Nanobody mutations at a helical site on a PRD domain-containing protein

This site poses a problem of mixed chemistry: lysines and glutamates sit among hydrophobic side chains on a largely helical surface, so a binder must cover the nonpolar parts without leaving buried charges unpaired. The target is a PRD domain-containing protein from Bacillaceae, possibly a single domain of it, and the binder is a nanobody. All structures and changes in binding are computed, and none is measured.

Target sequence: MNKLEMNKKLTILLEGQIITKQAYDVTNQTYDFLAAKFNKEPIENSEMFWTHMCMALARIEKGEELEGPSQAVVDDIYQTPYMEEIKEVIEFVKDQLHHEFPKEEQDYFYLHLHGVMENNK

Starting nanobody: QVQLQESGGGLVQAGGSLRLSCAASGRTFRTLAMGWYRQAPGKERELVATITRNGTTDYADSVRGRFTIARDNAKNTVYLQMNSLNPEDTAVYYCNADAFNLAEEEVEDYWGQGTQVTVSS

Folding the sequences together gives this model.
């Protein structure tokens, strides 16, 4: 998915007030960060990641809670061979958003970013 | 739940112009984000123009300044004006709509059948 395609989907969410302008902007900055990290565009097999990430950022800004993944899933995702790379992305996003992540949201970020790393590394 | 019908394709000489139309039905048109994709033989489908619910437009670099997307909410129709056509613009052109499904928290997409545009040298 390239940025034009991603933003076509994100603007539905933004104009429908599902996400915030800050969440939209941070998602775009994260796209550029990942494209540079992979040294490629488009970022393959990432369609669900971008919309789910952007909605998660909006939840974080609003202080909304969600139920996290099962403990079995959590134990599995933290065995990813991409631990350092995923941490780098999460810290970038935190810095741009100016927010800490609730554990449940961080767990889902690891789950999704593991898949993105596998499809693009 | 969204039906899209393209028209206006055909054969045109290089340097010429063509206008595509896409009629939408089955859901409130004003809530859709609309776009045009194209697919040349042996190539991946690419997004070339978008127009948001609020009328904001964007374009792929390959068509910027030559193509114009517009929407007519009264007629439930989106248009693609293609000027300064060259043989590289030869493709099947697809109308596309995005809608947010609140219950699934997903952006759904809908596709027309496509219309052939052929640009001769």
């Amino acid at each position: 998915m390239n940025k034009l395609e991603m933003n076509k989907k994100l603007t539905i969410l933004l104009e429908g007030q599902i996400i915030t302008k800050q969440a939209y902007d941070v998602t775009n900055q994260t796209y550029d960060f990942l494209a540079a990290k992979f040294n490629k565009e488009p970022i393959e097999n990432s369609e669900m990641f971008w919309t789910h990430m952007c909605m998660a950022l909006a939840r974080i800004e609003k202080g909304e809670e969600l139920e996290g993944p099962s403990q079995a899933v959590v134990d599995d995702i933290y065995q990813t061979p991409y631990m350092e790379e995923i941490k780098e992305v999460i810290e970038f996003v935190k810095d741009q958003l100016h927010h800490e992540f609730p554990k449940e949201e961080q767990d889902y970020f690891y789950l999704h970013l593991h898949g993105v790393m596998e499809n693009n590394k | 739940q969204v039906q899209l019908q393209e028209s206006g394709g055909g054969l045109v000489q290089a340097g010429g112009s063509l206008r595509l139309s896409c009629a939408a039905s089955g859901r409130t048109f004003r809530t859709l984000a609309m776009g045009w994709y194209r697919q040349a033989p042996g190539k991946e489908r690419e997004l070339v123009a978008t127009i948001t619910r609020n009328g904001t437009t964007d374009y792929a670099d390959s068509v910027r300044g030559r193509f114009t997307i517009a929407r007519d909410n009264a007629k439930n129709t989106v248009y693609l004006q293609m000027n300064s056509l060259n043989p590289e613009d030869t493709a099947v052109y697809y109308c596309n709509a995005d809608a947010f499904n609140l219950a699934e928290e997903e952006v759904e997409d809908y596709w027309g059948q496509g219309t052939q545009v052929t640009v001769s040298s």

Numbering is sequential along each chain and follows no antibody scheme. Each step mutates the template, the best design so far, and is compared with it. Mutations always refer to the nanobody.

Step 1. With D98Y+F100Y in place, predicted binding falls sharply. In the template's CDR3, Asp98 forms salt bridges with target Lys8 and Lys9 and rests against Ile12, while Phe100 contacts target Leu13, Ile18 and Met55. The variant cannot be placed reliably on the target. Either the lost charge or a new hydroxyl in the hydrophobic patch could be responsible.

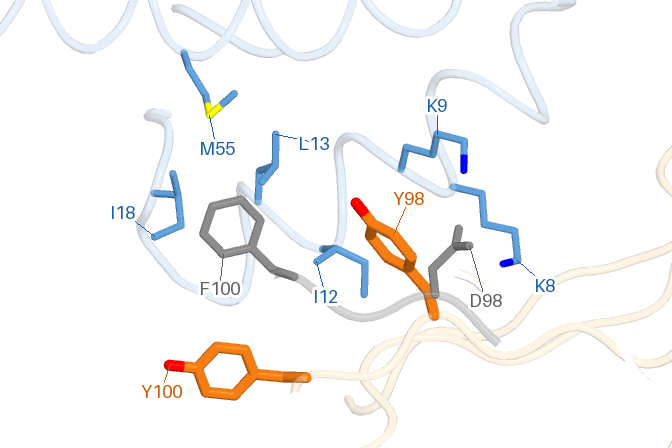
D98Y+F100Y laid onto the template's pose near target Lys8, Lys9, Ile12, Leu13, Ile18 and Met55, with old side chains gray, new ones orange and target residues blue. Here and below, any dashes link polar atoms that lie close in one sampled model; the description keeps to bonds found in a majority of the models.

Step 2. The F100I+E106H variant shows poorer predicted binding. In CDR3, Ile100 keeps target Leu13 and Ile18 but trades Met55 for Ile12. His106 lies against target Met48, giving up the hydrogen bond Glu106 makes to His52. Binder Glu105 now bonds to target Thr51 and His52, but CDR2 residues Arg53 and Asn54 lose their backbone hydrogen bonds to target Glu15. The two mutations' effects cannot be separated.

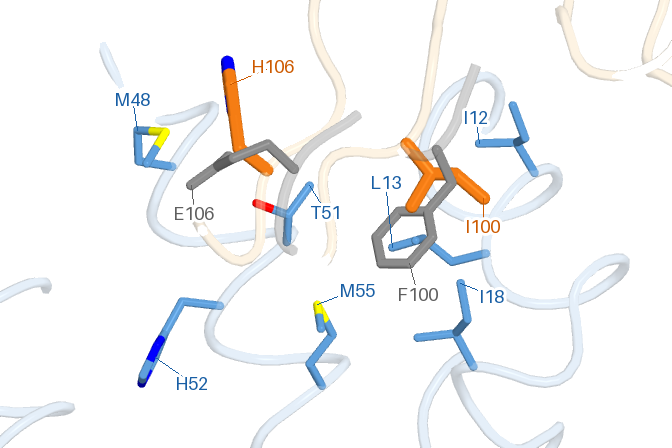
F100I+E106H with target Ile12, Leu13, Ile18, Met48, His52 and Met55.

Step 3. The net result of R53Y+F100L is weaker predicted binding. Leu100 retains only Ile18 of the target patch that phenylalanine spans. In CDR2, Tyr53 lies against target Glu15 and hydrogen-bonds to the Gly16 backbone, while the backbone bonds to Glu15 give way to other bonds from binder Asn54 and Thr56. Binder Glu106 also releases target His52. Reduced hydrophobic coverage is a plausible cause, though not an isolated one.

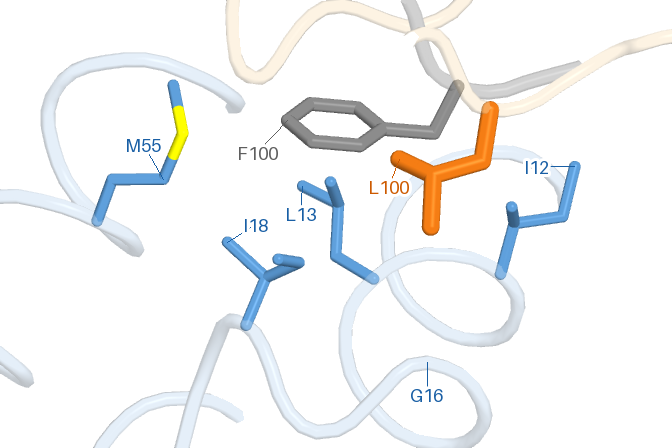
F100L with target Ile12, Leu13, Ile18 and Met55.

Step 4. A99V weakens predicted affinity for the target. Ala99 in CDR3 only grazes target Ile12, and valine makes no lasting contact. Binder Leu32 and Thr56 gain contacts, but Arg53 and Asn54 lose their backbone bonds to target Glu15, and Val107 leaves target Leu13. Branching close to the backbone may distort the loop between Asp98 and Phe100.

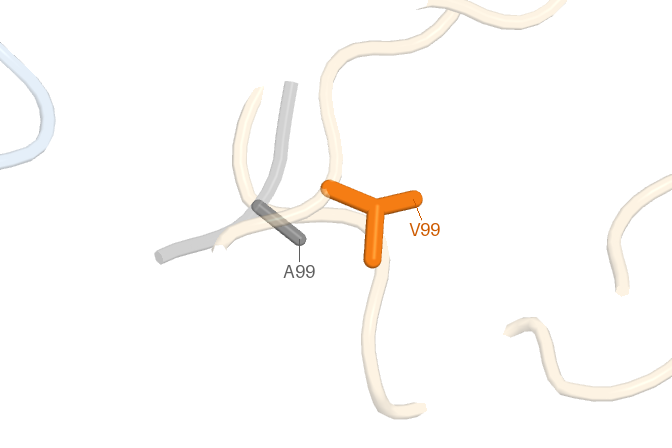
A99V, with no target residue close enough to be drawn.

Step 5. The modelled interface after M34W is plausibly less stable. Methionine and tryptophan at this CDR1 position both merely brush target Lys8, so the effect appears indirect. CDR2 again loses its backbone bonds to target Glu15, and binder Asp98 leaves target Ile12. The bulky indole may displace the neighbouring loops.

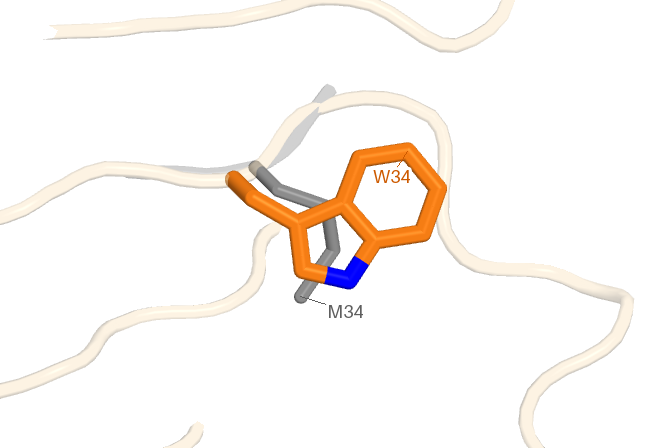
M34W, which has no target residue near enough to show.

Step 6. Once D109Y is made, the predicted interaction is severely undermined. Asp109 in CDR3 has only marginal contact with target Lys9, yet the tyrosine variant has no dependable binding geometry. That contact alone does not explain so large a loss; the carboxylate may attract the lysine from a distance or support the loop's shape.

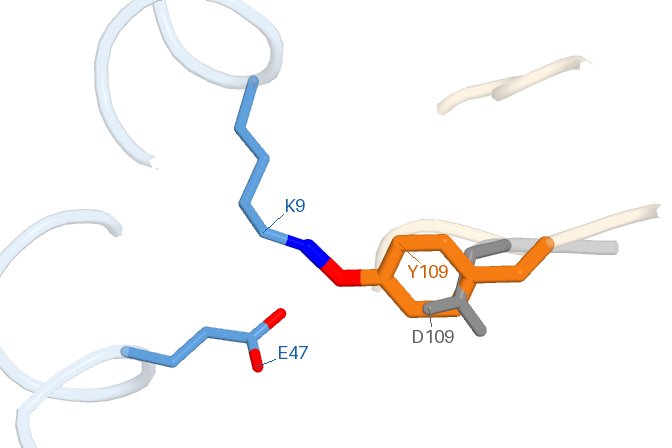
D109Y with target Lys9 and Glu47.

Step 7. With D98Q in place, computed binding drops steeply. Glutamine can form hydrogen bonds, but it is longer than aspartate and lacks the charge needed for salt bridges to target Lys8 and Lys9. No reliable complex emerges. Polarity alone appears insufficient here, and changing Asp98 could by itself account for step 1.

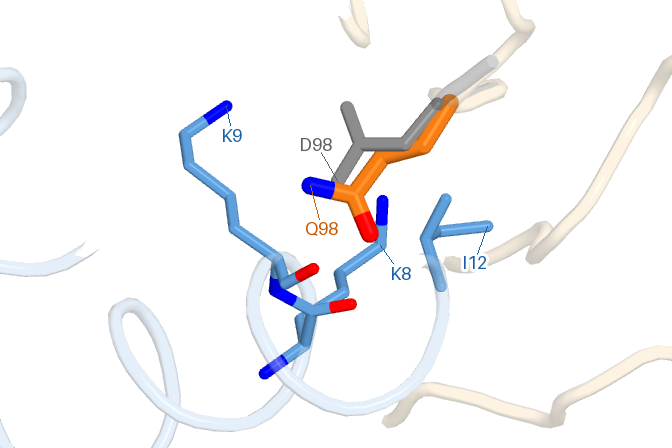
D98Q laid onto the template's pose beside target Lys8, Lys9 and Ile12.

Step 8. The D98V variant shows much poorer predicted binding. Valine is close to aspartate in size and could suit target Ile12, but it offers no charge to Lys8 or Lys9, and the binding arrangement is again uncertain. Tyrosine, glutamine and valine all remove the carboxylate, which suggests that the salt bridges anchor the interface.

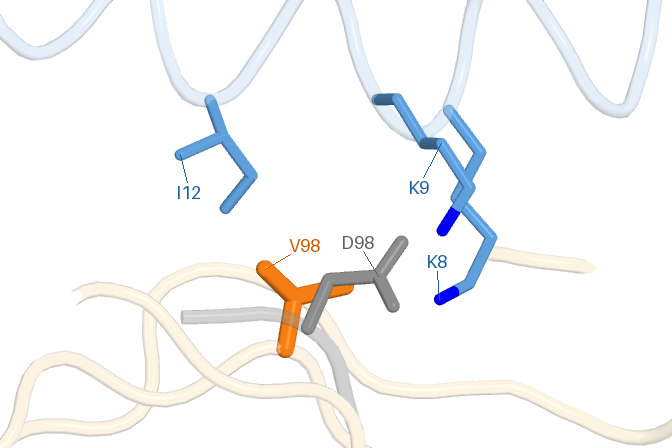
D98V superimposed on the template's pose, with target Lys8, Lys9 and Ile12.

Step 9. The net result of M34I+V107I is improved predicted binding. Ile34 remains at the fringe of target Lys8. In CDR3, Ile107 meets target Lys9 and Leu13 as valine does, and binder Arg53 gains packing against target Glu15. The extra carbon at 107 may fill the hydrophobic space better, or Ile34 may settle the loops; neither is tested alone. This variant becomes the template.

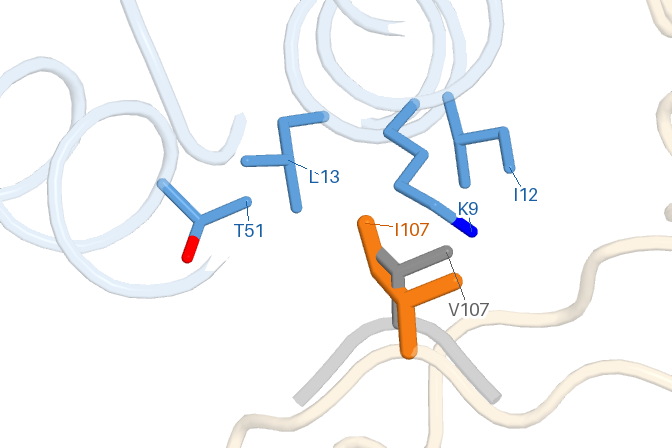
V107I with target Lys9, Ile12, Leu13 and Thr51.

Step 10. T52S improves predicted affinity for the target. Thr52 in CDR2 presses against target Thr11 and Glu15 and hydrogen-bonds to Glu15. Serine keeps the bond and sheds the packing. Removing the methyl group may relieve crowding or let the hydroxyl align better with the glutamate. T52S joins M34I+V107I in the template.

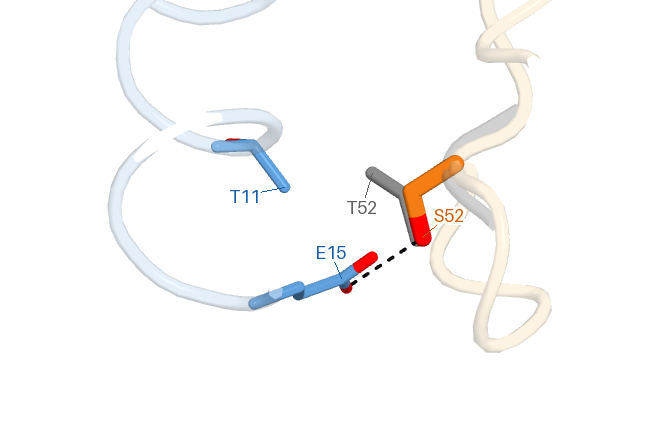
T52S with target Thr11 and Glu15.

Step 11. The modelled interface after D58W is plausibly far less stable. Trp58 in CDR2 contacts target Leu4, as aspartate does, but framework Leu47 loses its hold on target Leu4, Glu5 and Lys8. A contact gained between binder Phe100 and target Met55 does not compensate. The large ring probably pries this end of the helix away from the framework.

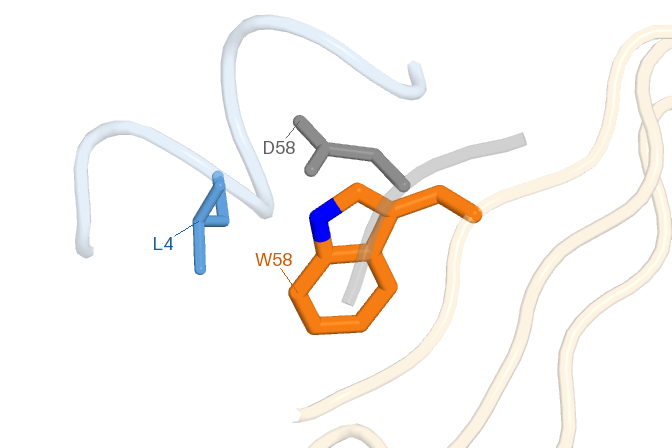
D58W with target Leu4.

Step 12. Once R53A+N54L is made, the predicted interaction is essentially preserved. Ala53 loses arginine's backbone bond and most of its contact with target Glu15, whereas Leu54 retains both the backbone bond and the packing of asparagine. Neither original side chain appears essential. The template is unchanged.

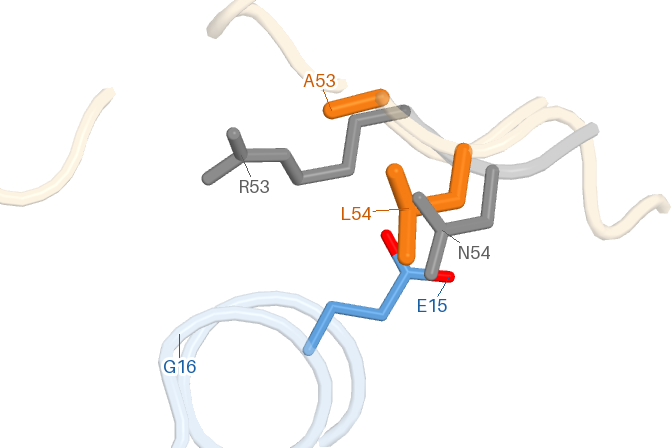
R53A+N54L with target Glu15 and Gly16.

Step 13. With R53A+N54G in place, predicted binding stays about level. Both positions stop packing against target Glu15, but both keep their backbone hydrogen bonds to it. This suggests that the CDR2 turn holds the glutamate mainly through its main chain. The mutations are not carried forward.

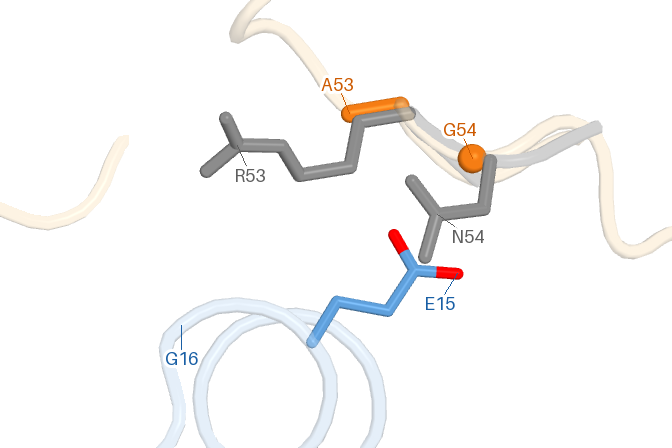
R53A+N54G beside target Glu15 and Gly16.

Step 14. The T56K variant shows little change in predicted binding. Thr56 in CDR2 skims target Glu15, and lysine extends only loosely toward Thr11, Glu15 and Tyr24. No salt bridge forms despite the opposite charges, perhaps because the flexible side chain remains solvated. The template keeps threonine.

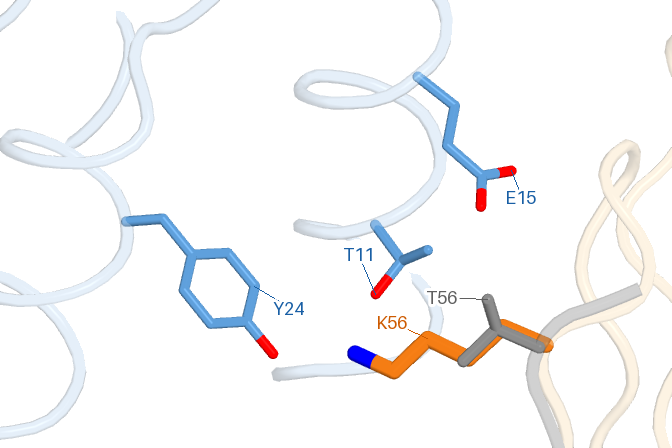
T56K with target Thr11, Glu15 and Tyr24.

Step 15. On balance, A99R leaves predicted binding unaffected. Neither alanine nor arginine has a persistent target contact here. Binder Ala33 gains a backbone bond to target Lys8 and Phe100 reaches Met55, while Arg53 loses its backbone bond to Glu15. Tolerance of arginine suggests that branching, more than size, explains the loss with valine. Ala99 stays.

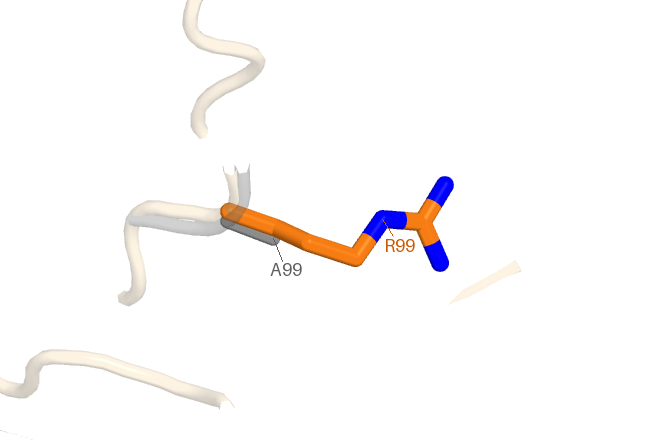
A99R, with no target residue within drawing range.

Step 16. L102Y leaves predicted affinity roughly as it is. Leu102 in CDR3 has slight contact with target Ile18, and tyrosine settles against it more fully. The added packing brings no evident gain, possibly because it lies at the rim of the site. The template retains leucine.

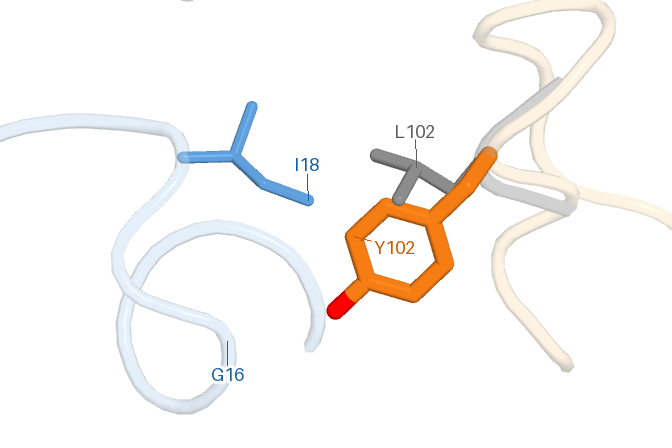
L102Y with target Gly16 and Ile18.

Step 17. The modelled interface after G35T+S52R is plausibly much less stable. In the template, Gly35 of CDR1 lies just within reach of target Lys8, and Ser52 hydrogen-bonds to target Glu15. The variant yields no trustworthy placement. Arginine complements Glu15 in charge but may not fit where serine does better than threonine; Thr35 could equally crowd Lys8.

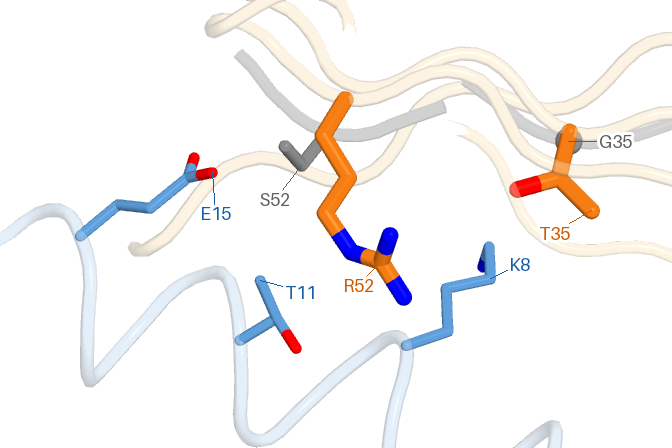
G35T+S52R with target Lys8, Thr11 and Glu15.

The best design is that of step 10, carrying M34I+T52S+V107I. It is predicted to bind better than the starting nanobody, with moderate confidence in the modelled interface.

Final nanobody: QVQLQESGGGLVQAGGSLRLSCAASGRTFRTLAIGWYRQAPGKERELVATISRNGTTDYADSVRGRFTIARDNAKNTVYLQMNSLNPEDTAVYYCNADAFNLAEEEIEDYWGQGTQVTVSS

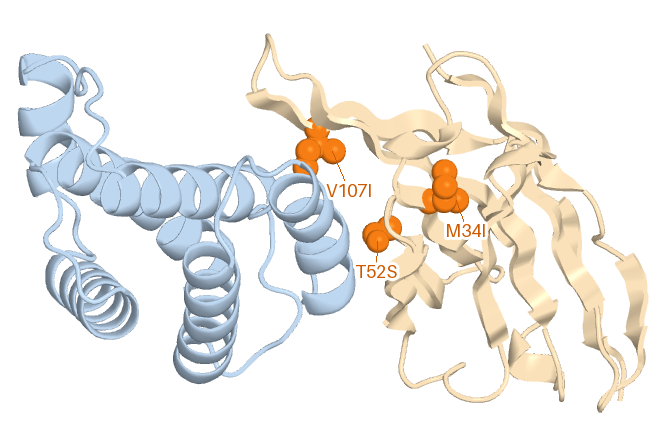
The final complex, with the target pale blue, the nanobody pale orange and the side chains changed by M34I+T52S+V107I as orange spheres.

For this target, the predictions favor a negative charge at binder position 98, where aspartate pairs with target Lys8 and Lys9, with binder Asn96 also bonding to Lys8. They favor hydrophobic cover for target Ile12, Leu13 and Ile18, supplied by binder Ala33, Phe100 and Ile107, although Ile107 is tested only together with Ile34 and Phe100 is replaced only in paired mutations. Target Glu15 is best met by a small hydroxyl side chain at 52 and the backbone of 53 and 54. The favored design also keeps binder Leu47 against target Leu4, Glu5 and Lys8, Glu106 bonded to target His52, and Asp109 in place.

Positions 53, 54, 56 and 102 tolerate some variation without predicted gain. The predictions argue against neutralizing Asp98, placing tryptophan at 34 or 58, valine at 99 or tyrosine at 109, and enlarging 35 and 52 together.